Binder design against alkyl hydroperoxide reductase E

Target, alkyl hydroperoxide reductase E: MTTSIPPVGSEAPDFVLRDQHGEEIRLASYRDRSNVVLVFYPYAFSGPCTGELAAIRDRPELFAQADAVVLGVSCDAMYSLRVFDDTERLGFSLLSDWWPHGAAASLYGVFDADRGCAVRGTFVIDKAGVVRWSVVNPIPQPRDLDDYAQGLAALGRELG

Starting minibinder: SEEAEEEDAMLKILAEAKKKGKSKEEVIEIAKKEGLEEPAKFLKKAPERWFKRMLEDASLFLQ

All structures and binding outcomes here were predicted computationally, and none was measured.

Round 1 combined E7R and D57T, and predicted binding was weaker. Binder Glu7 had formed a salt bridge with target Arg18 and lain against target Trp98 and Trp99, while binder Asp57 had hydrogen-bonded to target Ser80 and the Ala77 backbone. The variant could not be placed reliably. Repulsion between the two arginines is plausible, though either edit could be responsible. The starting design remained the parent, the base for further edits.

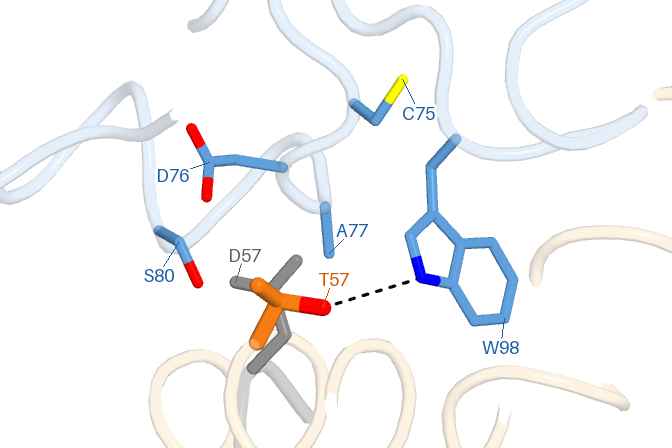
D57T beside target Asp76, Ala77 and Ser80, with the old side chain in gray, the new one in orange and target residues in blue. Dashes in these pictures mark polar contacts in a single prediction; the description keeps to bonds found in a majority of the models.

Round 2 paired L60F with L61's introduction, F61L, and the design was predicted to bind more tightly. Binder Leu60 had touched only target Ser80, whereas Phe60 also reached target Phe45, Tyr79 and Val83. Binder Leu61 kept its predecessor's contact with target Tyr79. The ring at position 60 probably covered this largely hydrophobic patch better, although neither edit was tested alone. Both were carried forward.

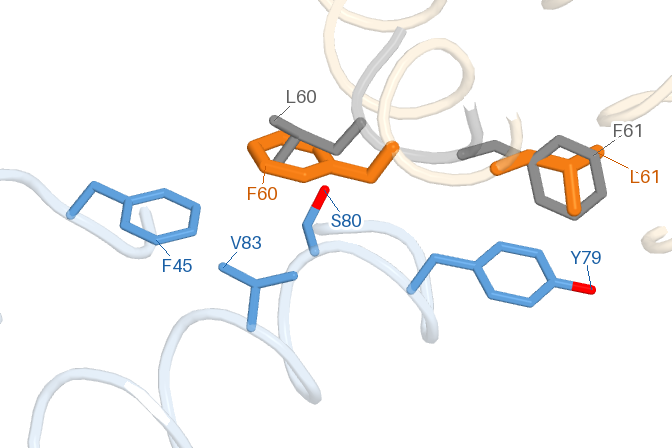
L60F and F61L with target Phe45, Tyr79, Ser80 and Val83.

Round 3 tried M54F, which was predicted to strengthen binding. Binder Met54 had rested on target Trp98, and Phe54 met both that residue and target His101. A flat, rigid ring may suit these two aromatic neighbors better than a flexible methionine. Elsewhere, binder Glu38 gained a contact with target Trp99, and binder Asp57 stopped packing against target Asp76. This design became the parent.

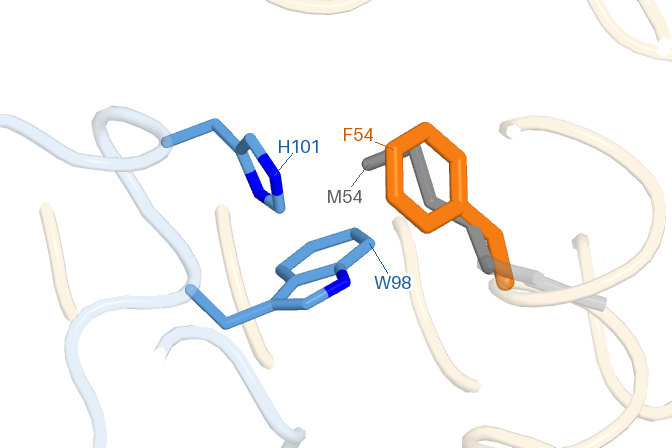
M54F next to target Trp98 and His101.

In round 4, R49Y made the design much less likely to bind, by the model. Binder Arg49 had held target Asp114 through a salt bridge and a hydrogen bond to its backbone. No dependable pose emerged with tyrosine, which is uncharged and could not be expected to replace that salt bridge. The edit was dropped.

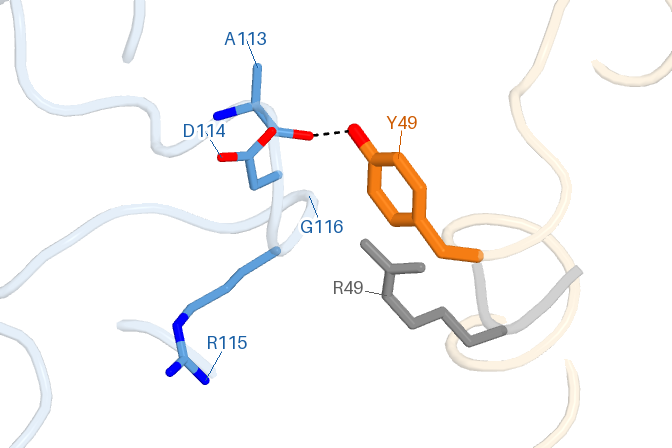
R49Y near the target loop from Ala113 to Gly116.

Round 5 tested E3N, and predicted binding was essentially unchanged. Binder Asn3 sat against target Pro100 just as Glu3 had, suggesting that this contact did not need a negative charge. The parent was kept, with glutamate in place.

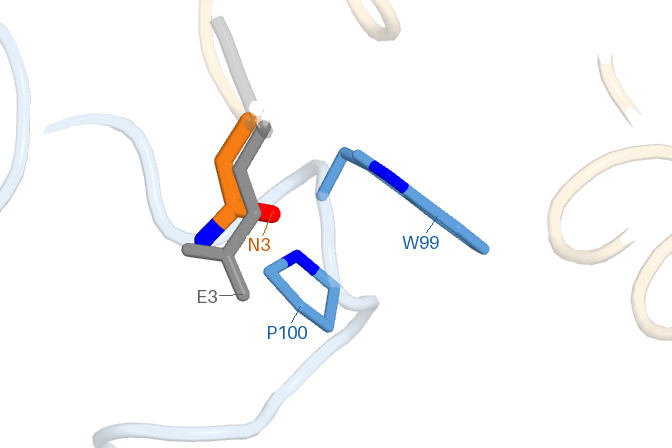
E3N alongside target Trp99 and Pro100.

Round 6 introduced L11A, which was predicted to be very harmful. Binder Leu11 had contacted target Ala77, Tyr79 and Trp98, and alanine reached only the latter two. Farther away, binder Glu38 lost target Trp99, and binder Trp50 lost its packing and backbone hydrogen bond with target Asp114. Leucine's bulk seemed to fill a hydrophobic space and help seat the rest of the binder, and it was retained.

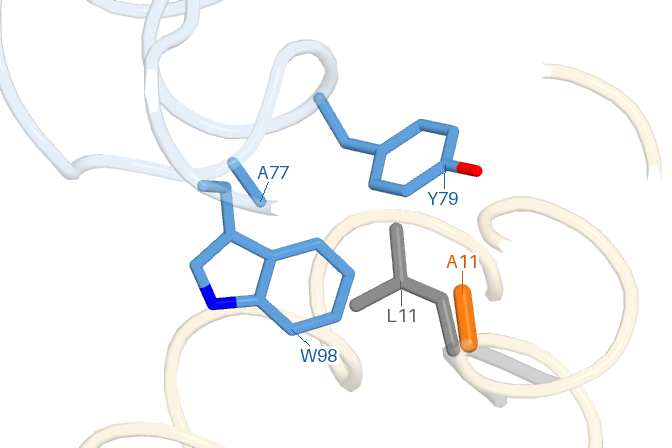
L11A among target Ala77, Tyr79 and Trp98.

Round 7 brought A4L and R53F together, and predicted binding was far weaker. In the parent, binder Ala4 lay against target Arg18, while binder Arg53 leaned on target Tyr43 and hydrogen-bonded to the target backbone at Arg115 and Gly116. The variant's placement was uncertain. Leucine may have crowded its site, and phenylalanine offered neither charge nor side-chain hydrogen bonds, but the effects could not be separated. Neither edit was kept.

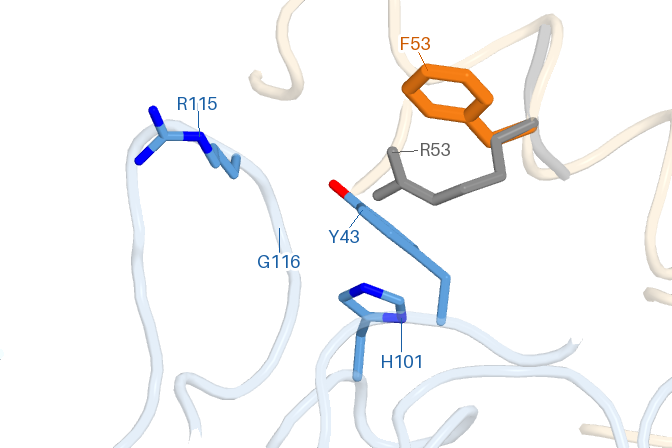
R53F overlaid on the parent's pose, with target Tyr43, His101, Arg115 and Gly116.

With E38R and R49I in round 8, the design was predicted to bind much more weakly. Binder Glu38 had touched target Trp99, and binder Arg49 had paired with target Asp114. The model found no convincing arrangement for the variant. Loss of that charge pair would agree with round 4, though reversing the charge at position 38 may also have mattered. The parent stood.

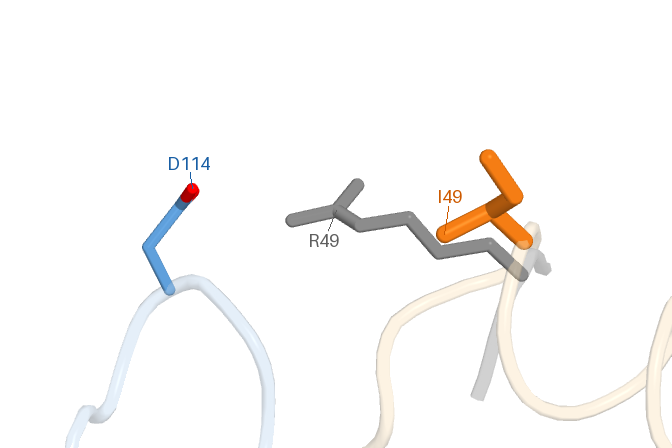
R49I superimposed on the parent's pose beside target Asp114.

Round 9 applied A4Q and D57L, a pair predicted to weaken binding greatly. Binder Ala4 had touched target Arg18. Binder Asp57 had sat near the like-charged target Asp76, but also contacted target Ala77 and hydrogen-bonded to target Ser80. Without a trustworthy pose the cause stayed open: any relief of repulsion may have been outweighed by losing the hydrogen bond or enlarging position 4. Both edits were discarded.

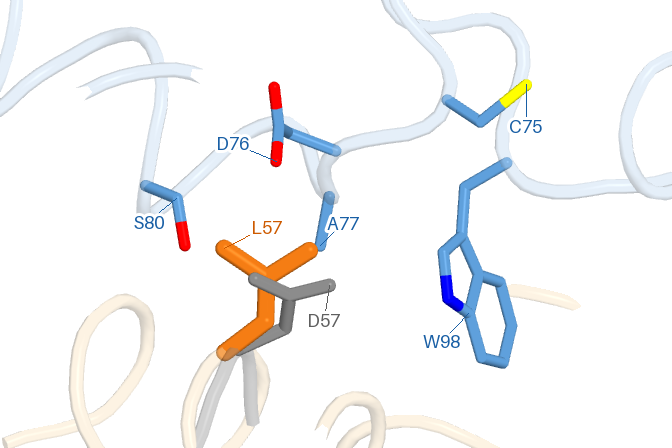
D57L laid onto the parent's pose near target Asp76, Ala77, Ser80 and Trp98.

Round 10 tried R53L alone, and by the model the design was far less likely to bind. No reliable complex was obtained. Leucine might mimic some of binder Arg53's packing against target Tyr43, but it has no charged, hydrogen-bonding tip. A purely hydrophobic side chain appeared insufficient here, and arginine stayed.

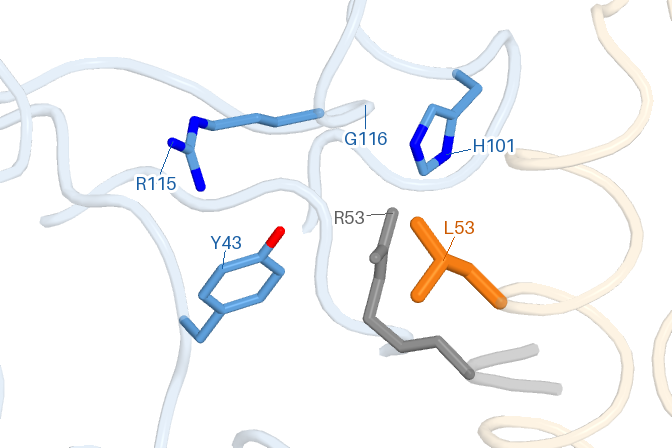
R53L with target Tyr43, His101, Arg115 and Gly116.

The edit in round 11, E38P, was predicted to be highly harmful. Binder Glu38 had only a packing contact with target Trp99, which hardly explains so large an effect, and the variant had no well-defined pose. Proline lacks a backbone amide hydrogen and may have disturbed the binder's third helix, where Pro39 and Phe42 also faced that target tryptophan. The parent was unchanged.

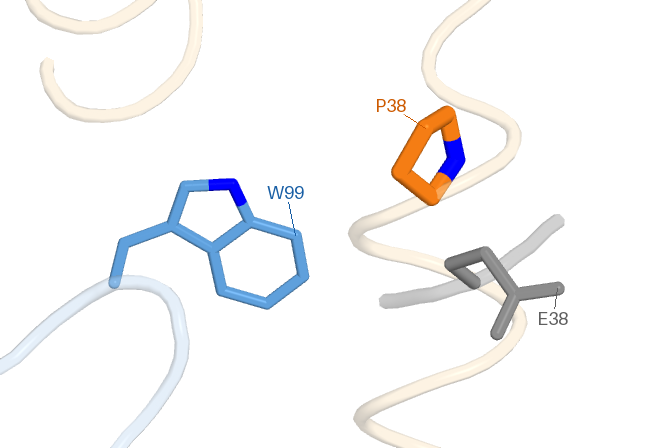
E38P next to target Trp99.

Round 12 combined E6D and F42L, and predicted binding became much weaker. Binder Glu6 had hydrogen-bonded to target Trp99, and binder Phe42 had nestled against target Trp99 and His101. Both replacements are smaller and might have fallen short of these partners, but the model could not position the variant well enough to tell. Neither was carried forward.

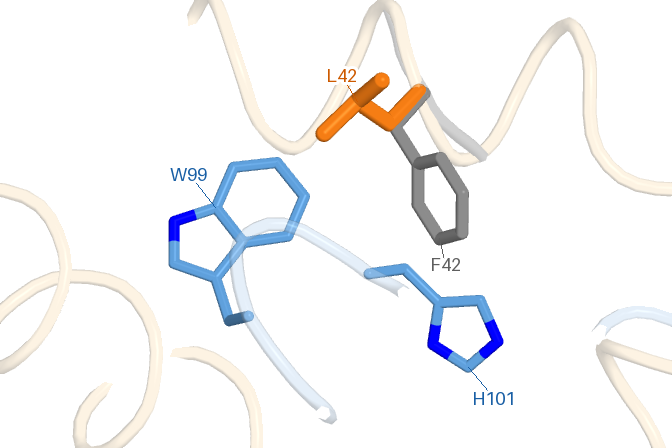
F42L overlaid on the parent's pose, with target Trp99 and His101.

Round 13 tested R53K, which was predicted to be harmless but no improvement. Binder Lys53 kept the contact with target Tyr43 and exchanged arginine's hydrogen bonds to the target backbone at Arg115 and Gly116 for a salt bridge with target Asp76. Set beside the leucine and phenylalanine variants, this suggested that a long, positively charged side chain mattered more than those particular bonds. The parent kept arginine.

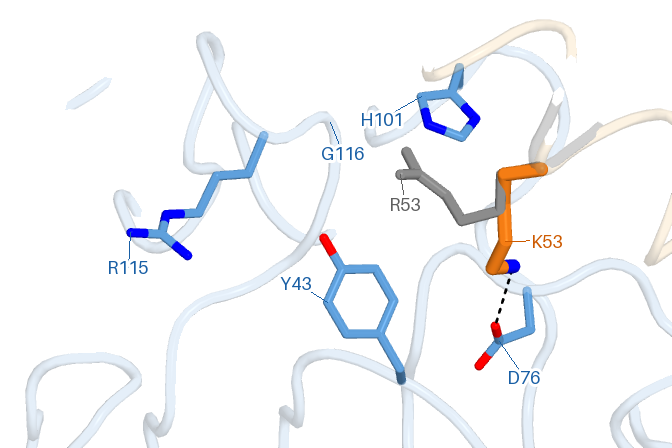
R53K among target Tyr43, Asp76, Arg115 and Gly116.

In round 14, E7Y was predicted to weaken binding sharply. Binder Glu7 had joined a salt bridge to target Arg18 with packing against target Trp98 and Trp99, and the variant gave no credible pose. Tyrosine is bulkier and neutral. Together with round 1, this pointed to a preference for an acid here, despite the aromatic surroundings. The edit was set aside.

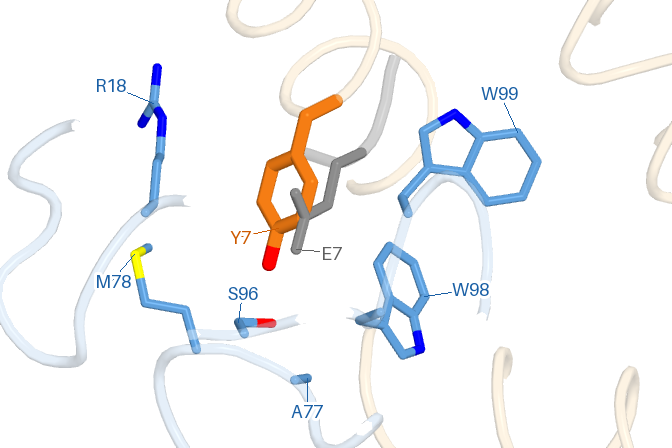
E7Y near target Arg18, Trp98 and Trp99.

Round 15 paired E3Y with A31L, and the combination was predicted to be helpful. Binder Tyr3 kept glutamate's contact with target Pro100 and added target Trp99. Binder Glu6 and Met10 also gained packing against that tryptophan, while binder Glu38 lost it and binder Trp50 stopped packing against target Asp114. Position 31, in the binder's second helix, made no consistent target contact before or after. The added ring is a plausible explanation, but an effect of leucine on the binder's own fold could not be excluded. Both edits entered the parent.

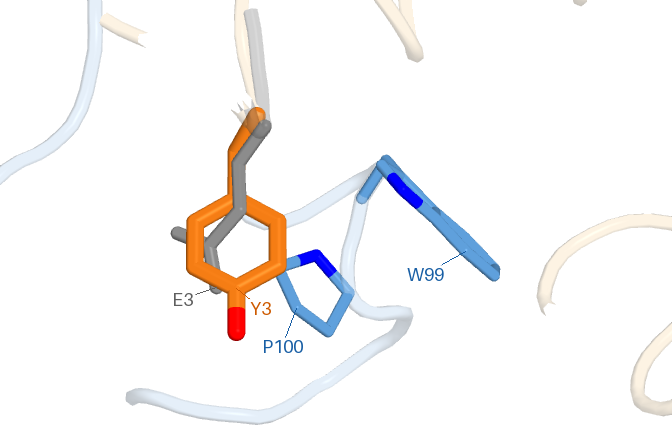
E3Y beside target Trp99 and Pro100.

Round 16 introduced R49K and F54V, and the design was predicted to bind far more weakly. Binder Arg49 had hydrogen-bonded to the backbone of target Asp114, whereas Lys49 only grazed target Asp114 and Arg115. Binder Val54 still met target Trp98 but lost phenylalanine's contact with target His101. Binder Asp57 gained packing against target Trp98, and binder Leu11 lost target Ala77. Shorter reach at either edited position could account for the result. The parent was retained.

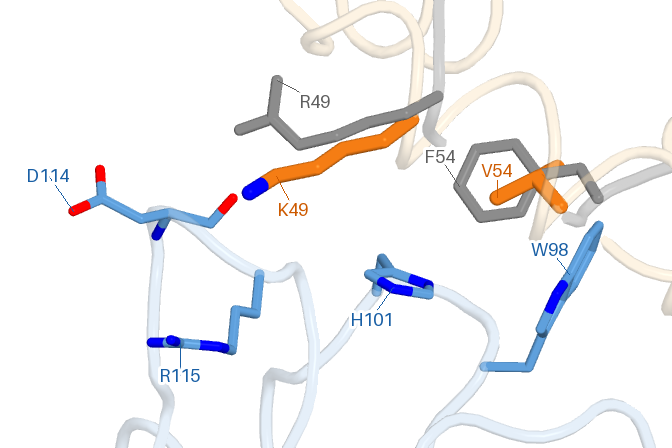
F54V and R49K with target Trp98, His101, Asp114 and Arg115.

Round 17 tried F42M and W50H, leaving the design much less likely to bind, by the model. Binder Met42 kept target Trp99 but lost target His101. Binder Trp50 had spread across target His101, Phe111, Ala113, Arg115 and Gly116. Histidine packed against only Arg115 of these, although it kept the hydrogen bond to the target backbone at Asp114 and added one at Gly116. Binder Arg53 also lost its bond to the backbone of target Arg115. The new hydrogen bond apparently could not offset the losses across both sites, and neither edit was kept.

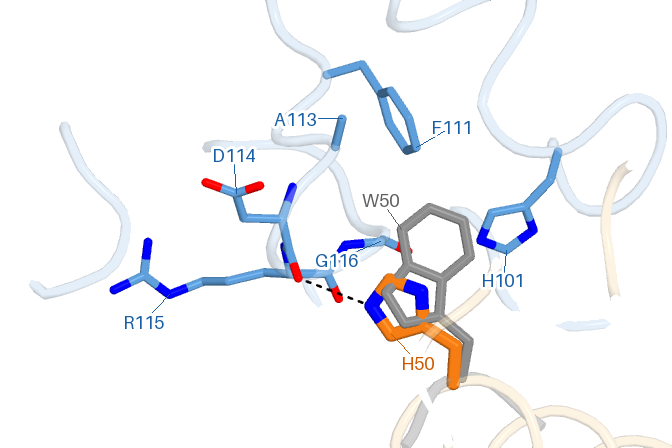
W50H with target His101, Phe111 and the loop from Ala113 to Gly116.

The best design overall came from round 15. It carried E3Y, A31L, M54F, L60F and F61L, had a confidently modelled interface, and was predicted to bind far more tightly than the start.

Final sequence: SEYAEEEDAMLKILAEAKKKGKSKEEVIEILKKEGLEEPAKFLKKAPERWFKRFLEDASFLLQ

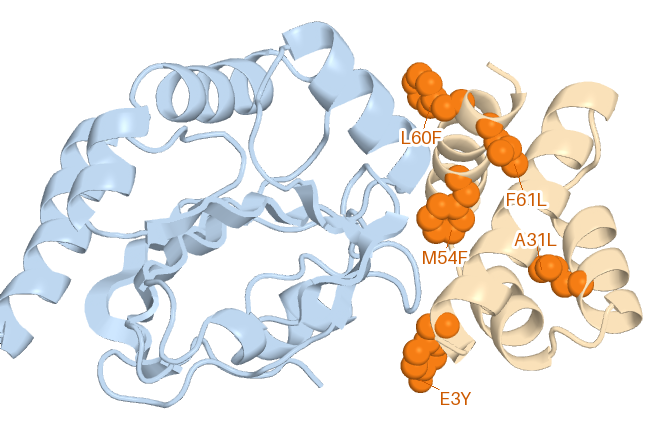
The whole final complex, with the target in pale blue, the binder in pale orange and side chains that differ from the start as orange spheres.

Against this target, the predictions favored large hydrophobic and aromatic side chains around the target loop from Trp98 to His101, supplied by binder Tyr3, Met10, Leu11, Leu14, Phe42, Trp50 and Phe54. Single edits supported leucine over alanine at 11 and phenylalanine over methionine at 54. Support for the rings at 3, 42 and 50 came only from paired edits, as did that for binder Phe60 on the target patch of Phe45, Tyr79 and Val83.

Around this core, the predictions favored complementary charges: glutamate at binder position 7 facing target Arg18, arginine at 49 facing target Asp114, and arginine or lysine at 53 beside target Tyr43. They argued against replacing these charges with aromatic or aliphatic groups, shrinking the core side chains, or putting proline at binder position 38. More tentatively, since these positions were only edited in pairs, they favored leaving binder Ala4 small and keeping the hydrogen-bonding side chains of binder Glu6 and Asp57.